# Edits to a minibinder against an alpha/beta hydrolase from Sphingomonadales

Target sequence: MQARSHEDIRRPQLGWTMMETPRFLSEAAMLAMAWPMLLRAPAGDGHPVMVLPGFATNDAMTGLLRAYLAKLGYAVFPWDLGWNLDQHSAGENGEHLAERIEAIAQLTGRKVSLVGWSLGGVIAREAARRDHGALRQVVTLGSPFTGNPRATSLTTLYELLTGNKVSSDETAARYARGHDPLPVPSSAIFSRSDGITAWENCVSQIDPQTENIEVHCSHFGFVSNPGVFWAVADRLALPEGQWAPFVPKGPFAGFFP

Starting binder: DDDDDDDDALEAAAALFEAIKKNDFSGVDVSEVVRKLLASDDDDELELAVYLLMQILMSRGDPESFRLAYEVFQKLMERERR

Modelled complex:
């Protein structure tokens, strides 16, 4: 395998970025039409699932995904920490998110699955590295947890909103380790046509319980795309301790290259 | 002085984001902010316009937000001709 410098990873081509809007509208329309078929995904077993929002968003953006998973039978929770602006949104050392996860696990008596969109998936993976004792698995949706942290056009918005510049040394060190597999099963769902995040930043090193799932999806479509919803439901339905890699089959197979 | 166009657009973007957070657009001309960003040849500002538009579409979903989505598409078609 040819080694590639993280600095060689570039932001998505602007054409994909500009196509985010029409693609999102198309994906939302497809979601509405596909809803009855999506409900034929394997029924949930009631275990707790927390969905984490993307950068500069809050729980409102994950409402459709949360509603879908709740309809399947999962005990679905928003992250309930407000707007997701950076790693500190979960606490200086992630303690607010860790407290939420532990509380949910104690309330339900069961380990929690995390489904994180964009920055939410970066945060979910860090939570699993810090303390995975209450976690069942992590699913990430277009989440730039490795590679080049500057391979995104959102750096300008981040710096504007926080007043901080992206620290190259500290961030690069974290992103260098971000590729490593998690201590729990994980699925990184990503799209080569993501118009916001470089897809190379969104893939993990593979091991016996770690996979990358390519899907045809816009970045914003991760929270409205029928293929993504199907894949998430499929991953959540795996019995605890019986992880197996995703196989793109059934009515939504066409969403997976 | 004329180099302040990027700063003006970014300040307008910040104001729009605060309006989105509050769900209160009474003090912000949404169309003007998005159009300022779309007028840029700077890829970062164009992406910011798309990002903010997507949040407006998902929060409001009104005729203005759809008209702005069409303007983003028109800008893309203009750049592809070059």
């Amino acid at each position: 395998m040819q080694a590639r410098s993280h600095e060689d990873i570039r932001r998505p081509q602007l054409g994909w970025t500009m196509m985010e809007t029409p693609r999102f509208l198309s994906e939302a329309a497809m979601l509405a039409m596909a809803w009855p078929m999506l409900l034929r995904a394997p029924a949930g077993d009631g275990h707790p699932v927390m969905v984490l929002p993307g950068f500069a968003t809050n729980d409102a953006m994950t409402g459709l995904l949360r509603a879908y998973l709740a309809k399947l039978g999962y005990a679905v929770f928003p992250w309930d920490l407000g707007w997701n602006l950076d790693q500190h949104s979960a606490g200086e050392n992630g303690e607010h998110l860790a407290e939420r996860i532990e509380a949910i696990a104690q309330l339900t008596g069961r380990k929690v699955s995390l489904v994180g969109w964009s920055l939410g998936g970066v945060i979910a993976r860090e939570a699993a590295r810090r303390d995975h004792g209450a976690l069942r698995q992590v699913v990430t949706l277009g989440s730039p947890f490795t590679g080049n942290p500057r391979a995104t056009s959102l750096t300008t918005l981040y710096e504007l909103l926080t007043g901080n510049k992206v620290s190259s040394d500290e961030t690069a060190a974290r992103y260098a380790r971000g590729h490593d597999p998690l201590p729990v099963p994980s699925s990184a769902i990503f799209s080569r046509s993501d118009g916001i995040t470089a897809w190379e930043n969104c893939v993990s090193q593979i091991d016996p319980q770690t996979e990358n799932i390519e899907v045809h999806c816009s970045h914003f479509g991760f929270v409205s795309n029928p293929g993504v919803f199907w894949a998430v439901a499929d991953r959540l339905a795996l019995p605890e301790g019986q992880w197996a890699p995703f196989v793109p089959k059934g009515p939504f197979a066409g969403f997976f290259p | 002085d004329d180099d302040d166009d990027d700063d003006d657009a970014l300040e307008a973007a910040a104001a729009l984001f605060e309006a989105i957070k509050k769900n209160d657009f009474s003090g912000v001309d949404v169309s003007e902010v998005v159009r300022k960003l779309l007028a840029s040849d700077d890829d970062d500002e164009l992406e910011l316009a798309v990002y903010l538009l997507m949040q407006i579409l998902m929060s409001r979903g009104d005729p203005e937000s759809f008209r702005l989505a069409y303007e983003v598409f028109q800008k893309l078609m203009e750049r592809e001709r070059r």

All structures and binding effects described here were computed, not measured.

## Round 1

The binder received F17L and E47D. F17, in helix 1, had touched target A56, W83, L85 and L161, while E47, in helix 3, had formed a salt bridge with target R11 and hydrogen bonds with S153. Predicted binding fell sharply, and the starting sequence remained the working design. The complex could not be placed reliably, and neither shortened side chain could be singled out as the cause.

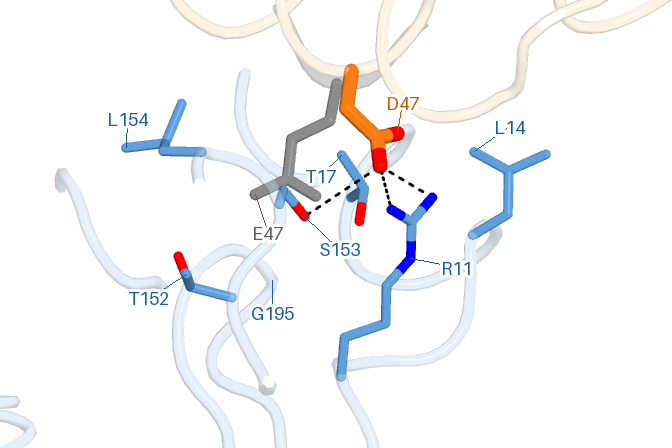
E47D near target R11, T17 and S153, with the old side chain gray, the new one orange and target residues blue. Each close-up shows one of several predicted models, with close polar atoms joined by dashes; some don't hold up in repeat predictions, and the text doesn't count them.

## Round 2

K21E and L48W replaced binder residues touching target W83 and L157, respectively. Carrying both, the binder was predicted to bind like the working design, which was retained. E21 met target L85, and W48 added hydrogen bonds to S153. Binder F17 lost target W83, however, so gains and losses may have cancelled.

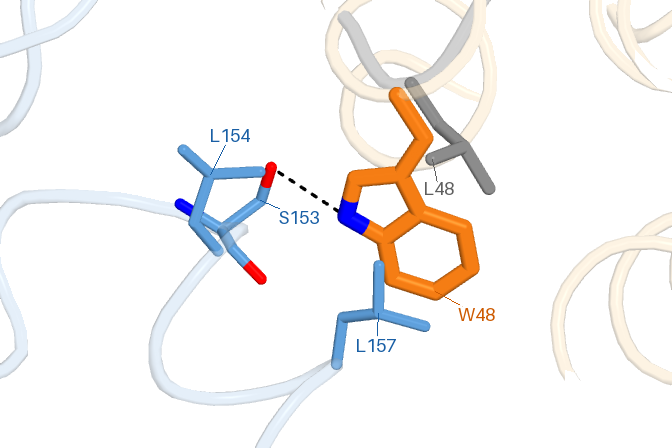
L48W beside target S153, L154 and L157.

## Round 3

F17Y, L38R, Y51W and Q55L came together. Binder Y51 and Q55 had hydrogen-bonded to the backbone of target F55 and A56, respectively; F17 had reached target W83 and L85, and L38 had grazed M18. When these edits were introduced, the modelled complex was weaker, and they were dropped. Both original hydrogen bonds disappeared, and Y17, although bonded to the target A56 backbone, lost W83 and L85. Any of these losses could have contributed.

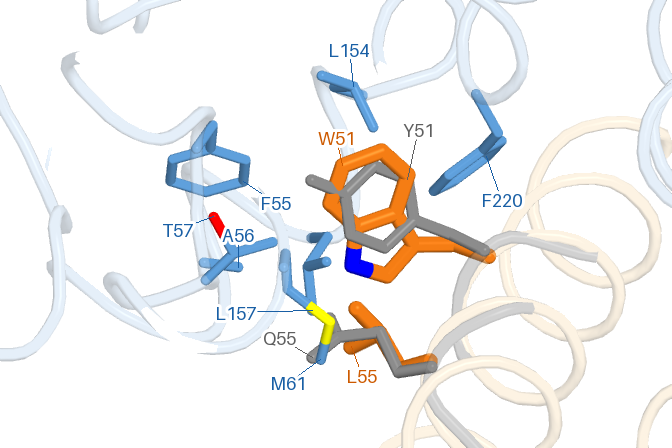
Y51W and Q55L among target F55, A56, M61 and F220.

## Round 4

L46M and M58L altered helix 3, where L46 had touched target L14 and M58 had lain against target F24, M61 and F220. Our model suggested that the pair hindered recognition, and it was discarded. Both replacements kept their partners, but binder V50 and K75 lost target M18, and L76 lost M19, perhaps reflecting a small shift in fit.

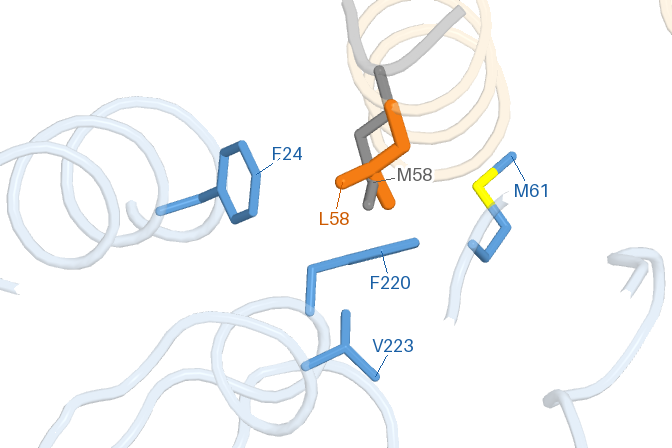
M58L among target F24, M61, F220 and V223.

## Round 5

D43S and E47V removed the charges from two binder residues bonded to target R11, the first through its backbone. The edits were expected to leave binding as it was and were not adopted. S43 only brushed R11, and V47 rested against target T17 and L157. Nonpolar contact apparently could stand in for the polar bonds of E47.

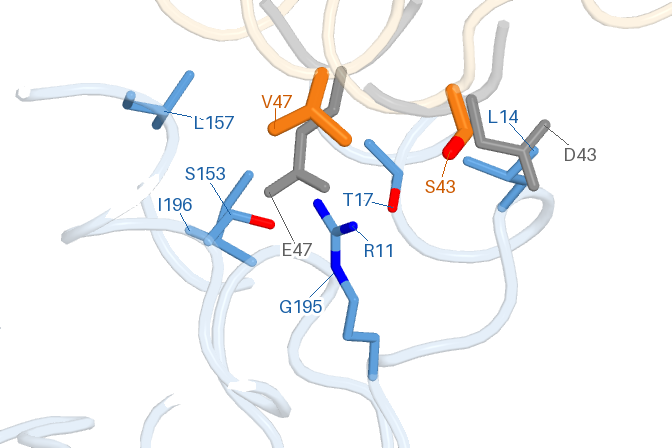
E47V and D43S near target R11, T17, S153 and L157.

## Round 6

L48F replaced a residue touching target L157, and F66V a helix 4 residue skimming target L25. Together they rendered the binder less potent in the prediction and were set aside. F48 reached target S153, T156 and L157, whereas V66 made no lasting contact. Since position 48 had accommodated tryptophan, the smaller side chain at 66 was a plausible, unproven cause.

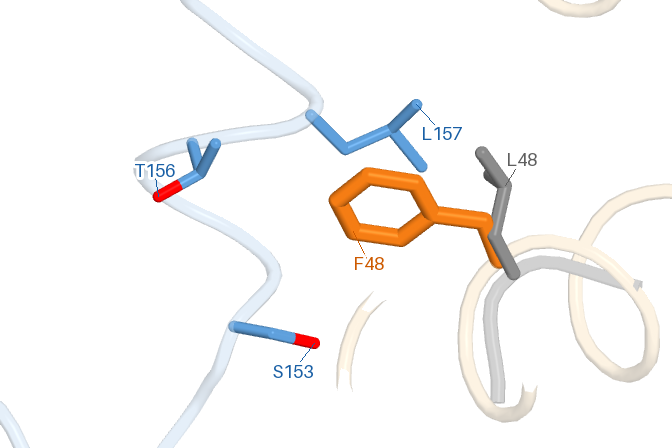
L48F beside target S153, T156 and L157.

## Round 7

F66N alone put a polar amide in place of the ring that had skimmed target L25. Carrying it, the binder was predicted to bind far worse than the working design, which stayed unchanged. No reliable bound arrangement emerged. So light a contact hardly explained this; F66 may instead have supported the binder's own fold.

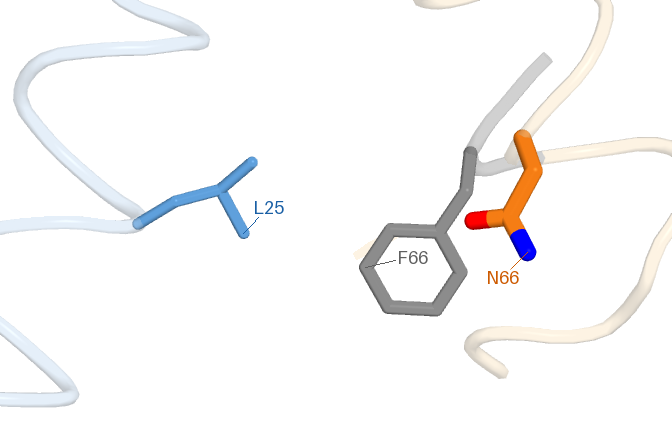
F66N with target L25.

## Round 8

R79Y changed a helix 4 residue that had only grazed target L14. When it was introduced, the computed complex was about as tight as before, and the edit was not kept. Y79 lay more fully against that leucine, suggesting that extra contact here counted for little.

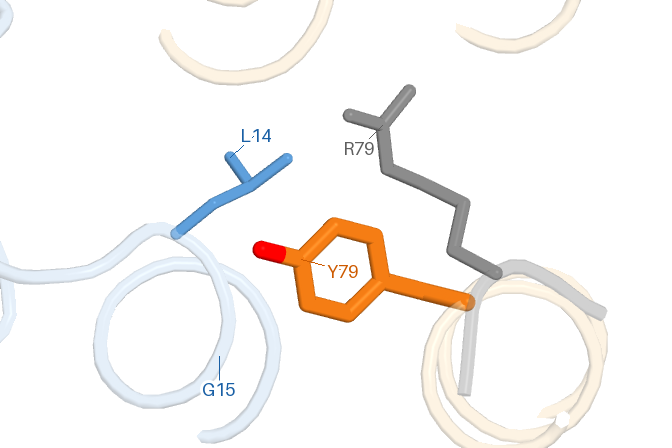
R79Y beside target L14 and G15.

## Round 9

L76A trimmed a helix 4 side chain that had touched target M18 and M19. Our model suggested that it enhanced recognition, and this variant became the working design. A76 kept M18 alone, and binder L10 lost target T156. The contacts did not explain the gain, although a smaller residue may have eased crowding against the target helix.

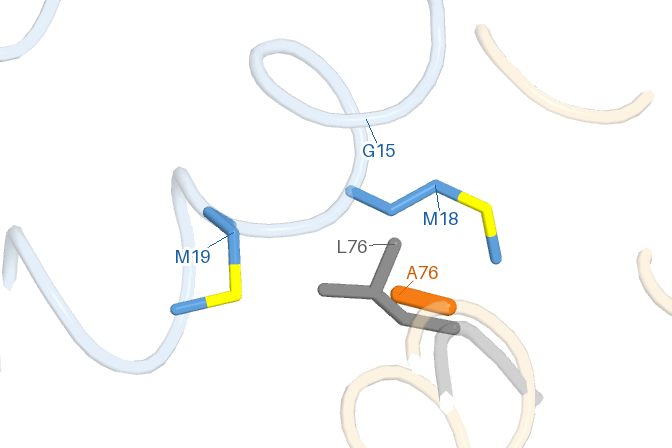
L76A near target G15, M18 and M19.

## Round 10

D43E and M54D both fell in helix 3. D43 by now only brushed target R11 and L14, while M54 lay against target T21, F24 and F220. The pair was expected to improve binding and was carried forward. E43 met target L14, and D54 kept the methionine's partners while hydrogen-bonding to T21. D54 also sat near the like charge of target E20, so the gain may have come despite it; neither edit was tested alone.

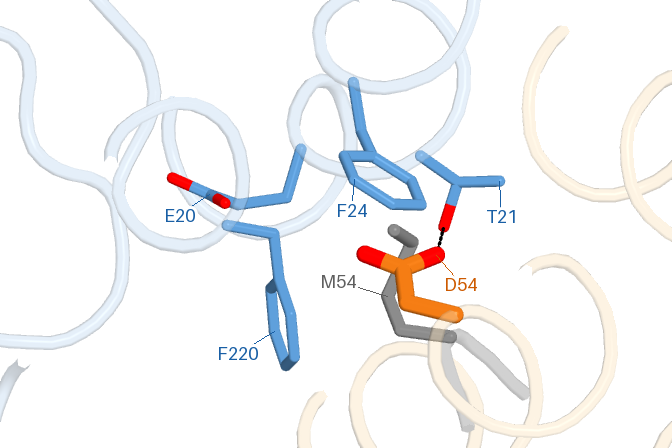
M54D among target E20, T21, F24 and F220.

## Round 11

A14L, E47I, L48I and D54M were combined. Binder A14 had by then no stable target contact, E47 had paired with target R11, L48 had touched L157, and D54 had bonded to T21 near E20. The set rendered the binder more potent in the prediction and entered the working design. Binder L14 reached target L160, I47 met target L14, T17 and S153, and I48 added T156. Restoring M54 removed the like-charge pairing. Broader hydrophobic contact and less repulsion probably helped, though credit could not be divided.

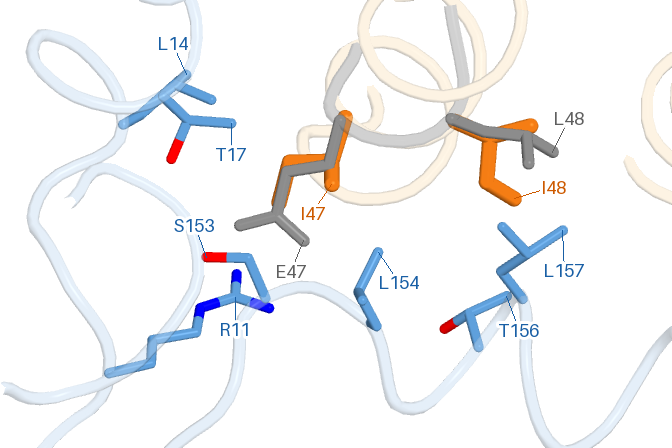
E47I and L48I near target L14, T17, S153, T156 and L157.

## Round 12

The edits were A13G, D44A, I48V and A76T. Binder A13 had grazed target L160, D44 had bonded to R11 and T156, I48 had touched T156 and L157, and A76 had met M18. Carrying all four, the binder was predicted to bind worse, and they were rejected. A44 lost the salt bridge and hydrogen bond, V48 lost target T156, and T76 kept M18. The missing interactions were likely contributors, and glycine may have loosened helix 1.

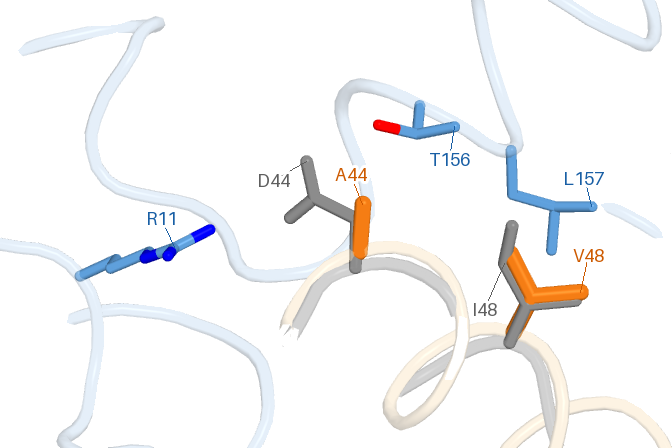
D44A and I48V near target R11, T156 and L157.

## Round 13

L10K changed a helix 1 residue touching target L160, and M77V a helix 4 residue with no lasting target contact. When both were introduced, the modelled complex was essentially no different, so the working design stood. K10 still touched L160, presumably through the nonpolar stem of its side chain, and V77 remained off the interface.

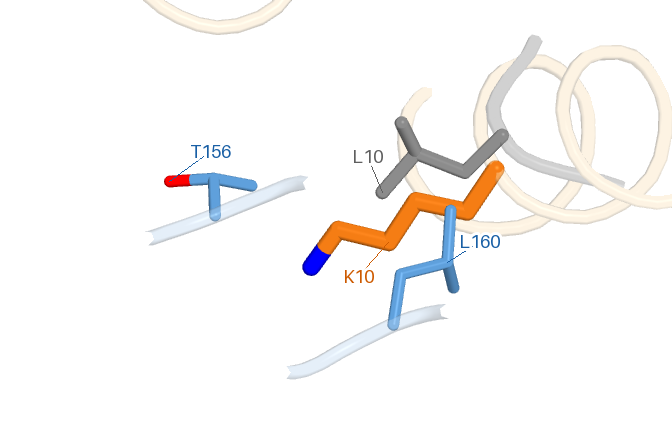
L10K beside target T156 and L160.

## Round 14

L10K was combined with L46V, Q55V and E64D. Binder L10 and L46 had touched target L160 and L14, respectively, Q55 had bonded to the target A56 backbone, and E64 had no stable partner there. Our model suggested little effect on recognition, and none was retained. V55 gave up the hydrogen bond, while V46 added target M18. That bond therefore seemed dispensable, or at least replaceable.

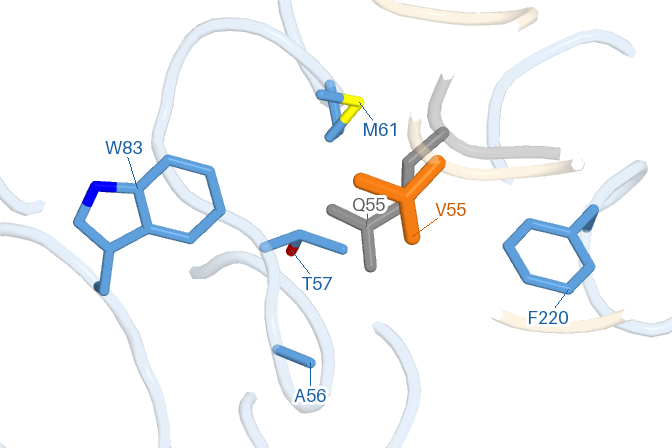
Q55V near target A56, T57 and M61.

## Round 15

L14V, F17L, S59N and F73L were made together. Binder L14 had touched target L160, F17 had spanned A56, W83, L85 and L161, and F73 had covered M19 and P22; S59 had no steady partner. The set was expected to weaken binding and was not adopted. V14 kept its contact and N59 grazed target A60, but L17 lost A56 and L85, and L73 lost P22. Leucine probably filled these sites less well than phenylalanine.

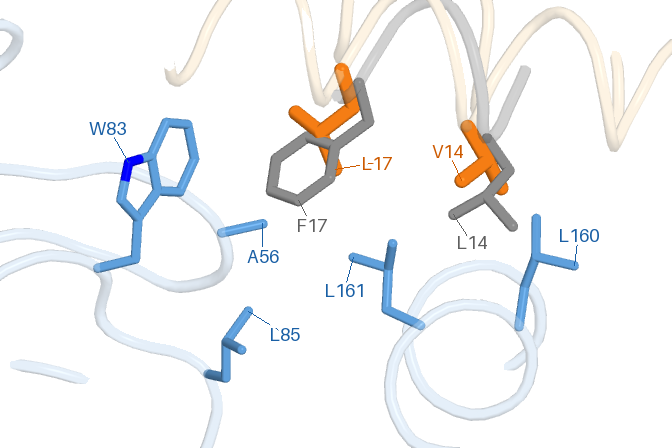
F17L and L14V among target A56, W83, L85, L160 and L161.

## Final design and target preferences

The best design came from round 11. It carried A14L, D43E, E47I, L48I and L76A, and was predicted to bind far better than the start, with a confidently modelled interface.

Final binder: DDDDDDDDALEAALALFEAIKKNDFSGVDVSEVVRKLLASDDEDELIIAVYLLMQILMSRGDPESFRLAYEVFQKAMERERR

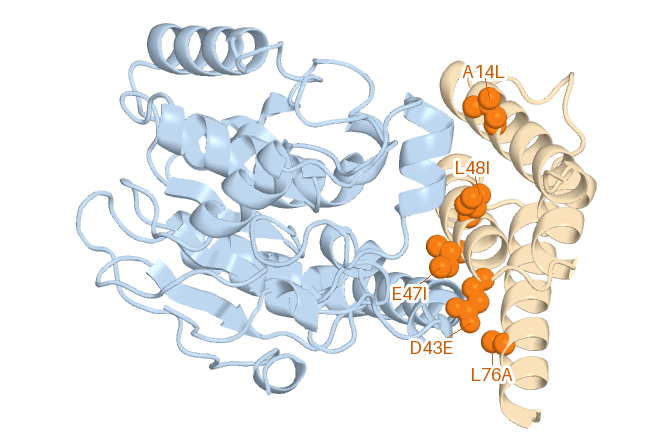
The whole final complex, with the target pale blue, the binder pale orange and side chains that differ from the start as orange spheres.

The predictions favored a largely hydrophobic face centered on binder helix 3. Y51 bonded to the target F55 backbone and lay against L154, I196 and F220, while M54 and M58 covered target F24 and F220. Isoleucines at 47 and 48 suited the surface around target T17, S153 and L157. Acidic residues at 43 and 44 paired with target R11. On the flanks, the predictions favored leucine at 14, phenylalanine at 17, 66 and 73, and a small alanine at 76. Positions 10, 55, 77 and 79 appeared tolerant.

The clearest change to avoid was replacing F66 with a small polar residue. Every variant that replaced F17, Y51, M58 or D44 also had weaker predicted binding, but these edits always came with others, so their individual costs remained uncertain.